User: How can a nanobody grip a site where exposed leucines and alanines lie among charged side chains, beside a glycine-rich tail that offers mostly backbone? The target is a bacterial MarR family transcriptional regulator.

Target: MKSLRLKRVYEAPGPDDGTRILVDRLWPRGIAKEKARIDLWLREIAPSDALRKRFHGKPEEWEAFCEAYAGELEGEAAQAAAGELLDRLAQGPVTLLFAARDERRNNAVALRAWLKRRGGGSPG

Starting nanobody: QLQLVESGGGLVQAGGSMRLSCAASGTISDSYVGWHRQAPGKQRELVAKIFGGSTYYDDSVKGRFTISRDNTKNTVYLQMNSLKVEDTAVYYCAALVADDEAQLYWGQGTQVTVSS

Predicted complex (target, then binder):
């Protein structure tokens, strides 16, 4: 219940979603902003337009995408956005929202994996 | 399991200084660490955080408090200067843990009491 969840932005909101954060650079087609249940739009954490265009339609390049995106996440604006995401996680559950149809290989999946790697570890 | 231990709290007169420590049982060098406080009858609030090379301060403490990190000791500090009675609270640290859930862990808290 306190985990960082992922959900397509087109799926219905659920009672366990907590803070709903959109992590795409582009606003999802077909969703009016005034009717959306999106608590925060973190555009600065999303992959750049250049990265999105470079890897569009190339699922075999998933690992290359994740590495390039991780590089972008080290930038100042992305770091500030990641900090804000984590502030919300300190307050309660968070659901990252994304528009991509491929639920296994998308920017939200890559972002969560990056956050897991940056967390504190066991002694040793 | 990652353990967080706050220390350094106690009684101090208004205008004084105090340094809090948050010691982790594991590596926190790239981790998100936030200091929160809870005053009597109030909600817990974020006071300061450090994540990567970036810091944030609540407006009520800006210019008076400084967060810093010593990666060789897996410890994050909160230097509190020019303390005011309204800074009286239990101070908690929270840190991001690298696990299957990407979740935050909390310490038990340390009391800071500022007397006039």
């Amino acid at each position: 219940m306190k985990s960082l969840r992922l959900k397509r932005v087109y799926e219905a909101p659920g009672p366990d979603d907590g803070t709903r954060i959109l992590v795409d650079r582009l606003w999802p087609r077909g969703i009016a902003k005034e009717k959306a249940r999106i608590d925060l739009w973190l555009r600065e954490i999303a992959p750049s337009d250049a990265l999105r265009k470079r890897f569009h339609g190339k699922p075999e390049e998933w690992e290359a995408f994740c590495e390039a995106y991780a590089g972008e996440l080290e930038g100042e604006a992305a770091q500030a956005a990641a900090g804000e995401l984590l502030d919300r996680l300190a307050q309660g559950p968070v659901t990252l929202l994304f528009a991509a149809r491929d639920e296994r290989r998308n920017n939200a999946v890559a972002l969560r994996a990056w956050l897991k790697r940056r967390g504190g570890g066991s002694p040793g | 399991q990652l353990q967080l231990v706050e220390s350094g709290g106690g009684l101090v007169q208004a205008g004084g200084s105090m340094r809090l420590s948050c010691a982790a049982s594991g590596t926190i060098s790239d981790s998100y660490v936030g200091w929160h406080r809870q005053a009597p009858g109030k909600q817990r609030e974020l006071v300061a955080k450090i994540f990567g090379g970036s810091t944030y301060y609540d407006d009520s403490v800006k210019g008076r408090f400084t967060i810093s990190r010593d990666n060789t000791k897996n410890t994050v500090y909160l230097q509190m200067n020019s303390l005011k009675v309204e800074d009286t609270a239990v101070y908690y640290c929270a840190a991001l843990v690298a696990d299957d859930e990407a979740q935050l862990y909390w310490g038990q808290g340390t009391q800071v009491t500022v007397s006039s």

Model: It has to cover nonpolar surface while giving nearby charges and backbone groups suitable partners. All structures and binding outcomes here are computed predictions, not measurements. Numbering runs sequentially along each chain, without an antibody scheme.

User: Does Asp30→Thr improve binding, or is it a liability?

Model: It's a predicted liability. In CDR1, Asp30 only grazes the target's Arg118, yet the threonine candidate cannot be placed reliably. Lost charge attraction may contribute, but so faint a contact explains little.

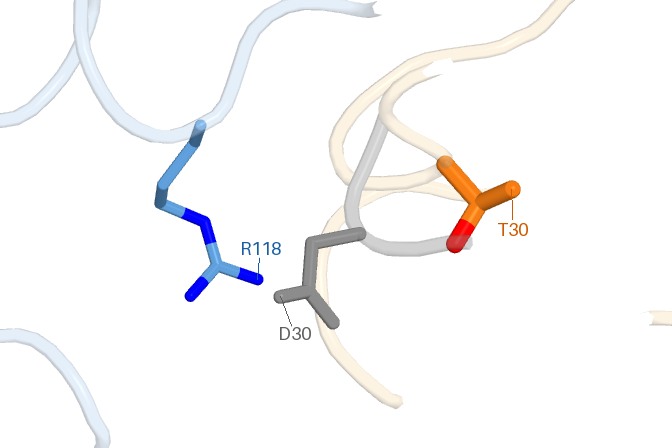
Asp30→Thr laid onto the earlier pose, with the old side chain gray, the new one orange and target Arg118 blue. Throughout, dashed lines are the polar contacts of just the one model drawn; the discussion ignores those that don't recur across predictions.

User: Verdict on Tyr32→Met?

Model: Detrimental, as modelled. This CDR1 tyrosine lies against target Leu86 and Asp87 and hydrogen-bonds to the latter. Methionine has neither ring nor hydroxyl, which may be why no dependable pose emerges.

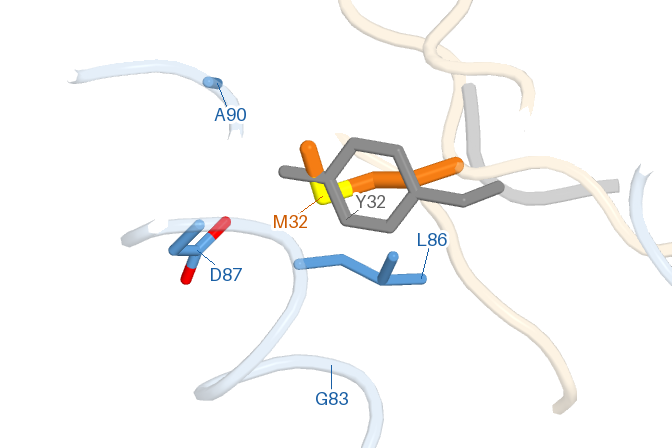
Tyr32→Met beside target Leu86 and Asp87.

User: How does Tyr32→Arg fare against the best design so far?

Model: It's predicted to fare worse. Arginine could in principle pair with target Asp87, but the docking becomes uncertain. Charge apparently cannot replace tyrosine's fit.

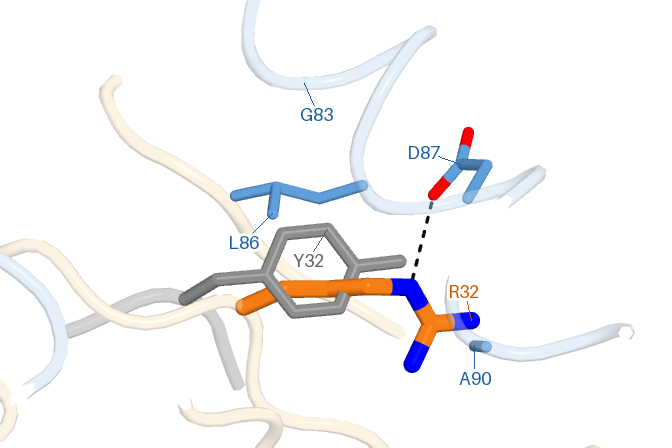
Tyr32→Arg beside target Leu86 and Asp87.

User: Tell me whether Tyr32→Asp leaves binding better or worse.

Model: Worse in the prediction, with no settled pose. Aspartate probably covers target Leu86 poorly and brings a like charge toward Asp87.

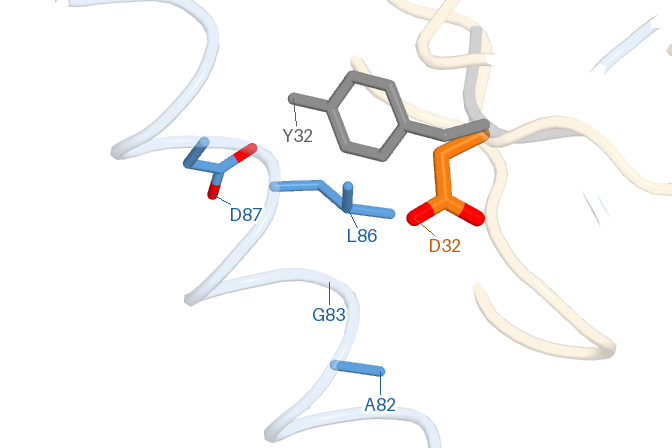
Tyr32→Asp laid onto the earlier pose, near target Leu86 and Asp87.

User: Does Tyr32→Gln + Asp100→Pro help or hurt?

Model: It's expected to hurt, and the complex is uncertain. Glutamine removes the aromatic ring, while proline could disturb the CDR3 backbone's hydrogen bond to target Lys116. This candidate cannot separate those effects.

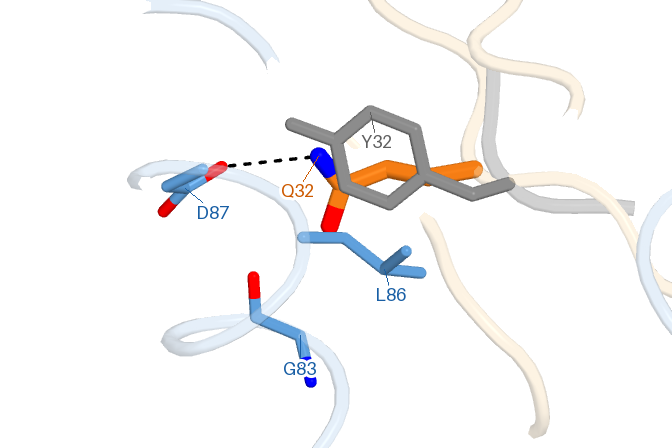
Tyr32→Gln with target Gly83, Leu86 and Asp87.

User: Verdict on Phe51→His?

Model: Predicted to be detrimental. In CDR2, Phe51 nestles among target Ala82, Gly83, Leu86, Trp114 and Arg118. Histidine yields no trustworthy placement, suggesting that a smaller, more polar ring suits this patch poorly.

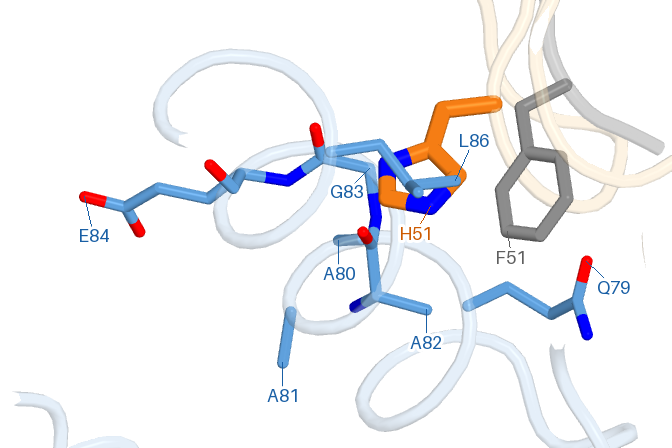
Phe51→His laid onto the earlier pose, near target Ala82, Gly83 and Leu86.

User: Briefly, how does Lys49→Asn + Ala102→Glu fare?

Model: Worse, by prediction, so the start remains the best design so far. In CDR2, Lys49 forms a salt bridge with target Asp87, while Ala102 in CDR3 touches target Lys116. With both replaced the pose is unreliable, and either mutation could be responsible.

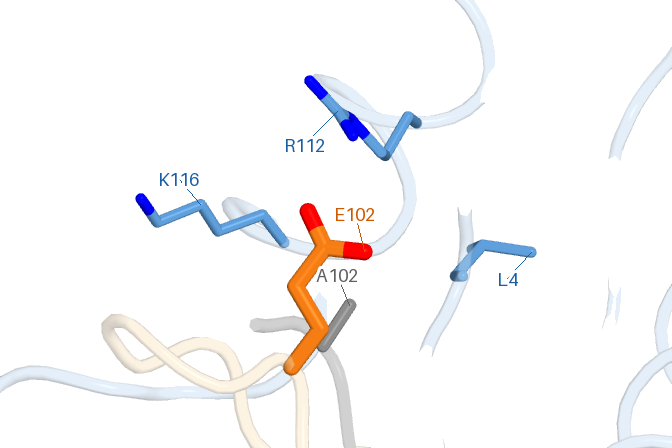
Ala102→Glu with target Leu4, Arg112 and Lys116.

User: Is binding better or worse with Ser54→Ile + Ala102→Val?

Model: Far better, as predicted, and both mutations carry forward. Ser54 in CDR2 has no steady partner, whereas isoleucine rests on target Glu76, Gln79 and Ala80. Valine keeps alanine's contact with target Lys116 and adds Leu4, Arg112 and Leu115. Both branched side chains plausibly bury more surface, though neither can be credited alone.

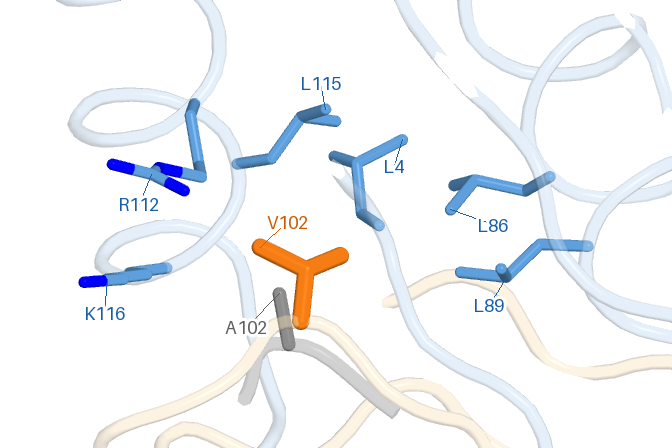
Ala102→Val among target Leu4, Arg112, Leu115 and Lys116.

User: Is Asp100→Glu an improvement or a liability?

Model: Neither; it's modelled as neutral, so aspartate stays. Both residues hydrogen-bond to target Lys116 through their backbone, which presumably makes the extra side-chain length unimportant.

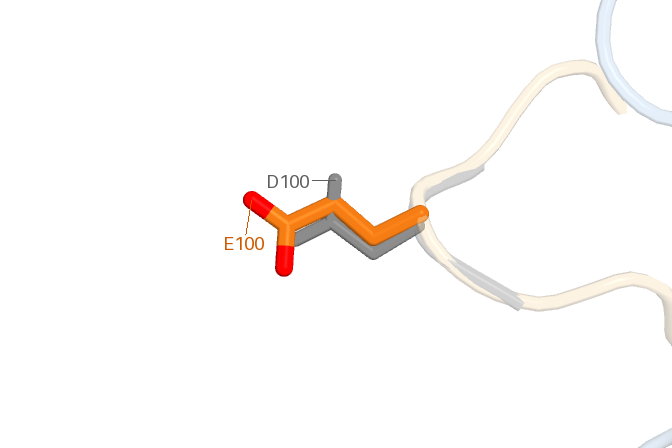
Asp100→Glu, with no target residue close enough to draw.

User: Verdict on Ile28→Met + Val102→Tyr?

Model: Detrimental in the prediction. Either residue at CDR1 position 28 merely brushes target Gly120. Tyrosine touches target Leu4 and Leu89 but gives up valine's contacts with Arg112, Leu115 and Lys116. Binder Thr27 also loses its backbone hydrogen bond to target Gly121. The ring may be too bulky, although its effect isn't isolated.

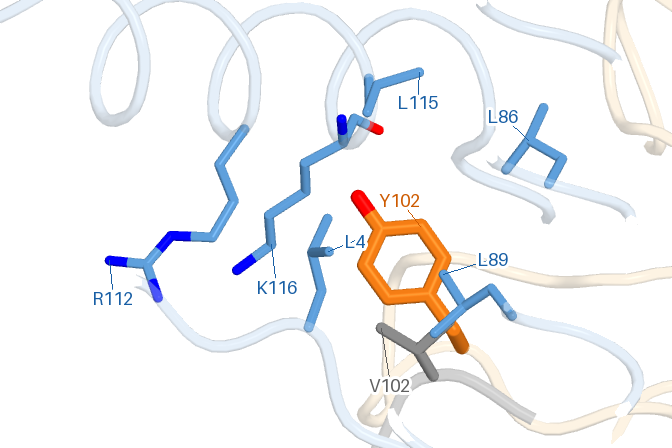
Val102→Tyr near target Leu4, Leu89 and Leu115, with the old binder laid onto the new pose.

User: How does Leu104→Ile compare with the best design so far?

Model: It's predicted to fare better and is kept. In the design it replaces, this CDR3 leucine touches target Ala90; isoleucine reaches Leu89 as well. Branching closer to the backbone seems to fit this nonpolar patch, even though binder Ile54 loses contact with target Ala80.

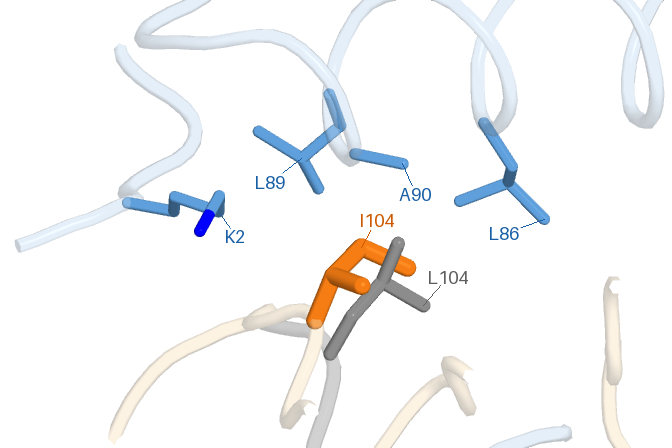
Leu104→Ile beside target Leu89 and Ala90.

User: Tell me whether Ile28→Thr + Gly52→Ser makes binding better or worse.

Model: Neither; predicted binding is about equal, and the pair is set aside. Both original residues make only glancing contact. Threonine hydrogen-bonds to the backbone of target Arg118, and serine, in CDR2, to target Gln79 and Arg118. However, binder Thr27 and Leu96 lose backbone bonds to the target's tail, possibly cancelling the gain.

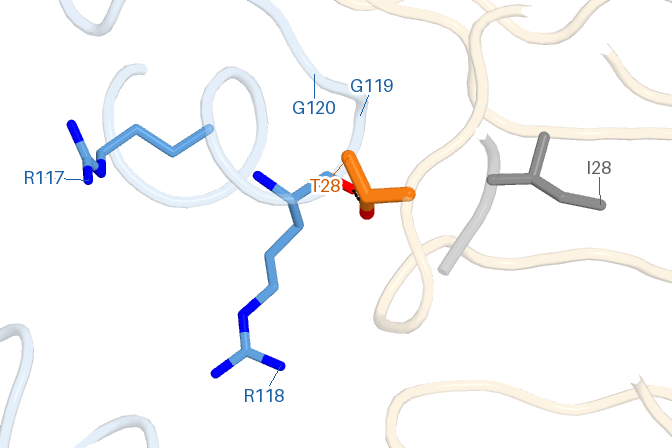
Ile28→Thr near target Arg118, Gly119 and Gly120.

User: Does Ile54→Val improve binding or weaken it?

Model: Neither, as computed, so isoleucine stays. Valine keeps target Gln79 and trades Glu76 for Ala80. Either branched side chain appears adequate on this stretch of helix.

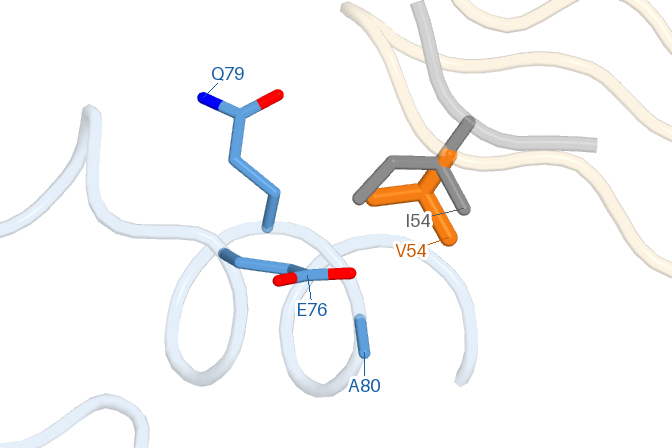
Ile54→Val with target Glu76, Gln79 and Ala80.

User: Verdict on Lys49→Asn alone?

Model: Neutral by prediction, and not adopted. A hydrogen bond to target Asp87 replaces the salt bridge, and binder Leu46 gains contact with that aspartate. This points toward Ala102→Glu as the trouble in the earlier pair, though the surrounding design now differs.

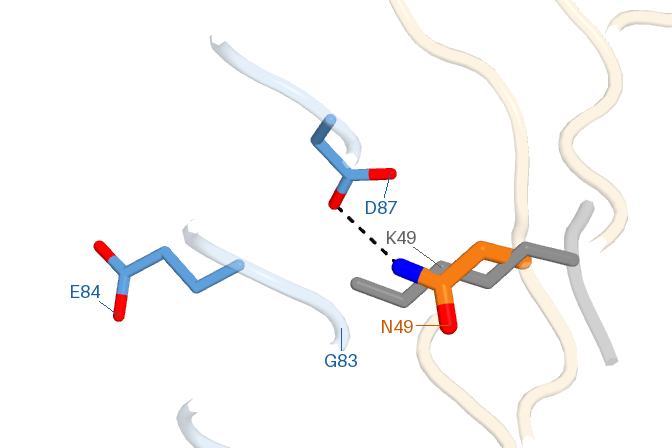
Lys49→Asn with target Gly83, Glu84 and Asp87.

User: How does Val97→Phe fare?

Model: About equally in the model, so valine stays. This CDR3 residue goes from skimming target Gly119 and Gly120 to resting on Gly120. A glycine stretch probably offers no pocket to reward the ring.

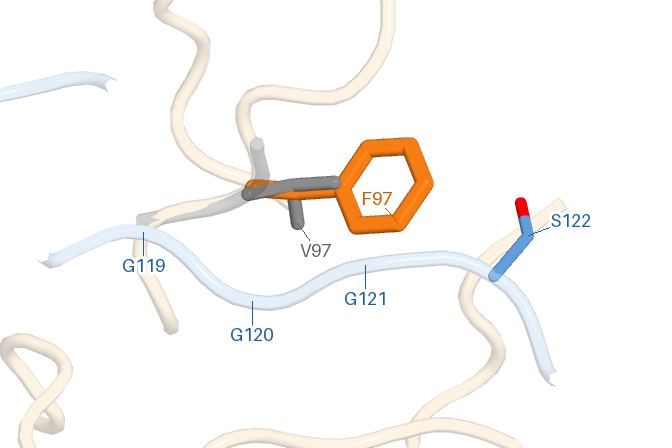
Val97→Phe along target Gly119 to Ser122.

User: Does Lys49→Arg leave binding better or worse?

Model: Better, according to the prediction, and it carries forward. Arginine retains the salt bridge to target Asp87 and lies against Gly83, whose backbone lysine hydrogen-bonds to. Its broad, flat charged group may fit the helix better. Binder Leu46 and Phe51 gain contacts too, but they also do so with asparagine, so that alone is an unlikely explanation.

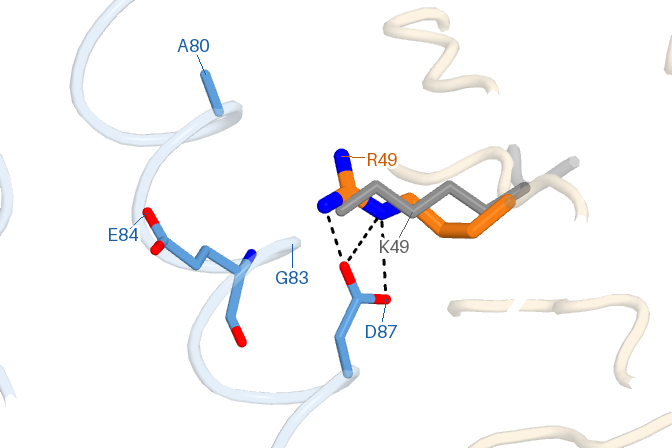
Lys49→Arg beside target Gly83 and Asp87.

User: Is Tyr32→Gln on its own a help or a liability?

Model: It's a large predicted liability. Tyrosine's contacts with target Leu86 and Asp87 give way to an uncertain complex. Glutamine can form hydrogen bonds, so the ring's shape and reach probably matter as well.

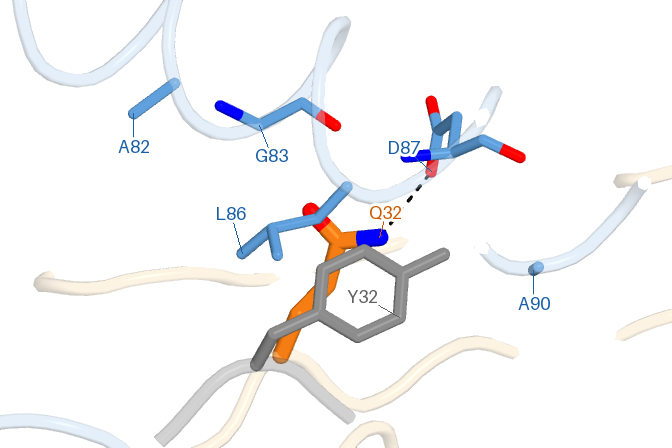
Tyr32→Gln near target Leu86, Asp87 and Ala90.

User: Verdict on Gly26→Phe?

Model: Neutral, as modelled, so glycine remains. This CDR1 position goes from scarcely meeting the target's tail to leaning on its Gly120 and Gly121, and binder Asp30 gains a salt bridge with target Arg118. These additions bring no evident benefit, perhaps because the tail is flexible.

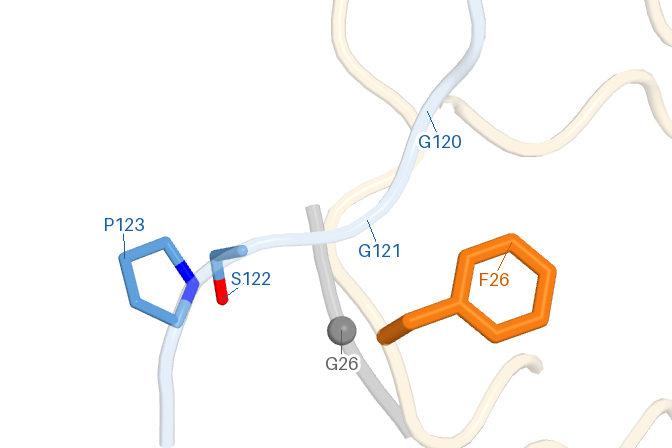
Gly26→Phe along target Gly120 to Pro123.

User: How does Asp99→Ala fare against the best design so far?

Model: About equally, by prediction, and it isn't kept. Either residue at this CDR3 position hardly reaches target Lys116, so the charge seems to contribute little.

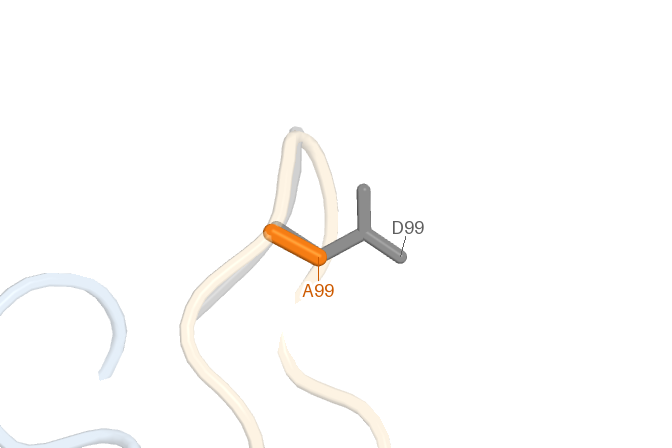
Asp99→Ala, with no target residue near enough to show.

User: Which design comes out best overall?

Model: The candidate carrying Lys49→Arg + Ser54→Ile + Ala102→Val + Leu104→Ile. It has a confidently modelled interface and is predicted to bind far better than the start.

Its sequence: QLQLVESGGGLVQAGGSMRLSCAASGTISDSYVGWHRQAPGKQRELVARIFGGITYYDDSVKGRFTISRDNTKNTVYLQMNSLKVEDTAVYYCAALVADDEVQIYWGQGTQVTVSS

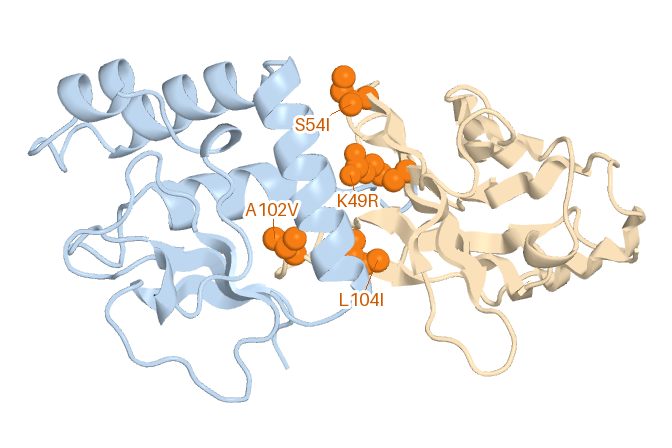
The whole final complex, with the target pale blue, the binder pale orange and side chains that differ from the start as orange spheres.

User: What does this target want from a binder?

Model: The predictions favor an aromatic center, with binder Tyr32 and Phe51 around target Leu86. Target Asp87 takes a hydrogen bond from that tyrosine and a salt bridge from binder position 49, where arginine does best of the residues tried.

Around that center, they favor compact, branched nonpolar side chains: isoleucine at binder position 104 against target Leu89 and Ala90, isoleucine or valine at 54 along the helix, and valine at 102 near target Leu4 and Leu115. The gain at 54 and 102 is seen only jointly. The target's glycine-rich tail is held largely through backbone hydrogen bonds from binder Thr27, Leu96 and Ala98.

On the binder, they argue against replacing Tyr32, against histidine at 51 or threonine at 30 and, less certainly, against glutamate or tyrosine at 102. Extra rings beside the tail add contact without improving predicted binding.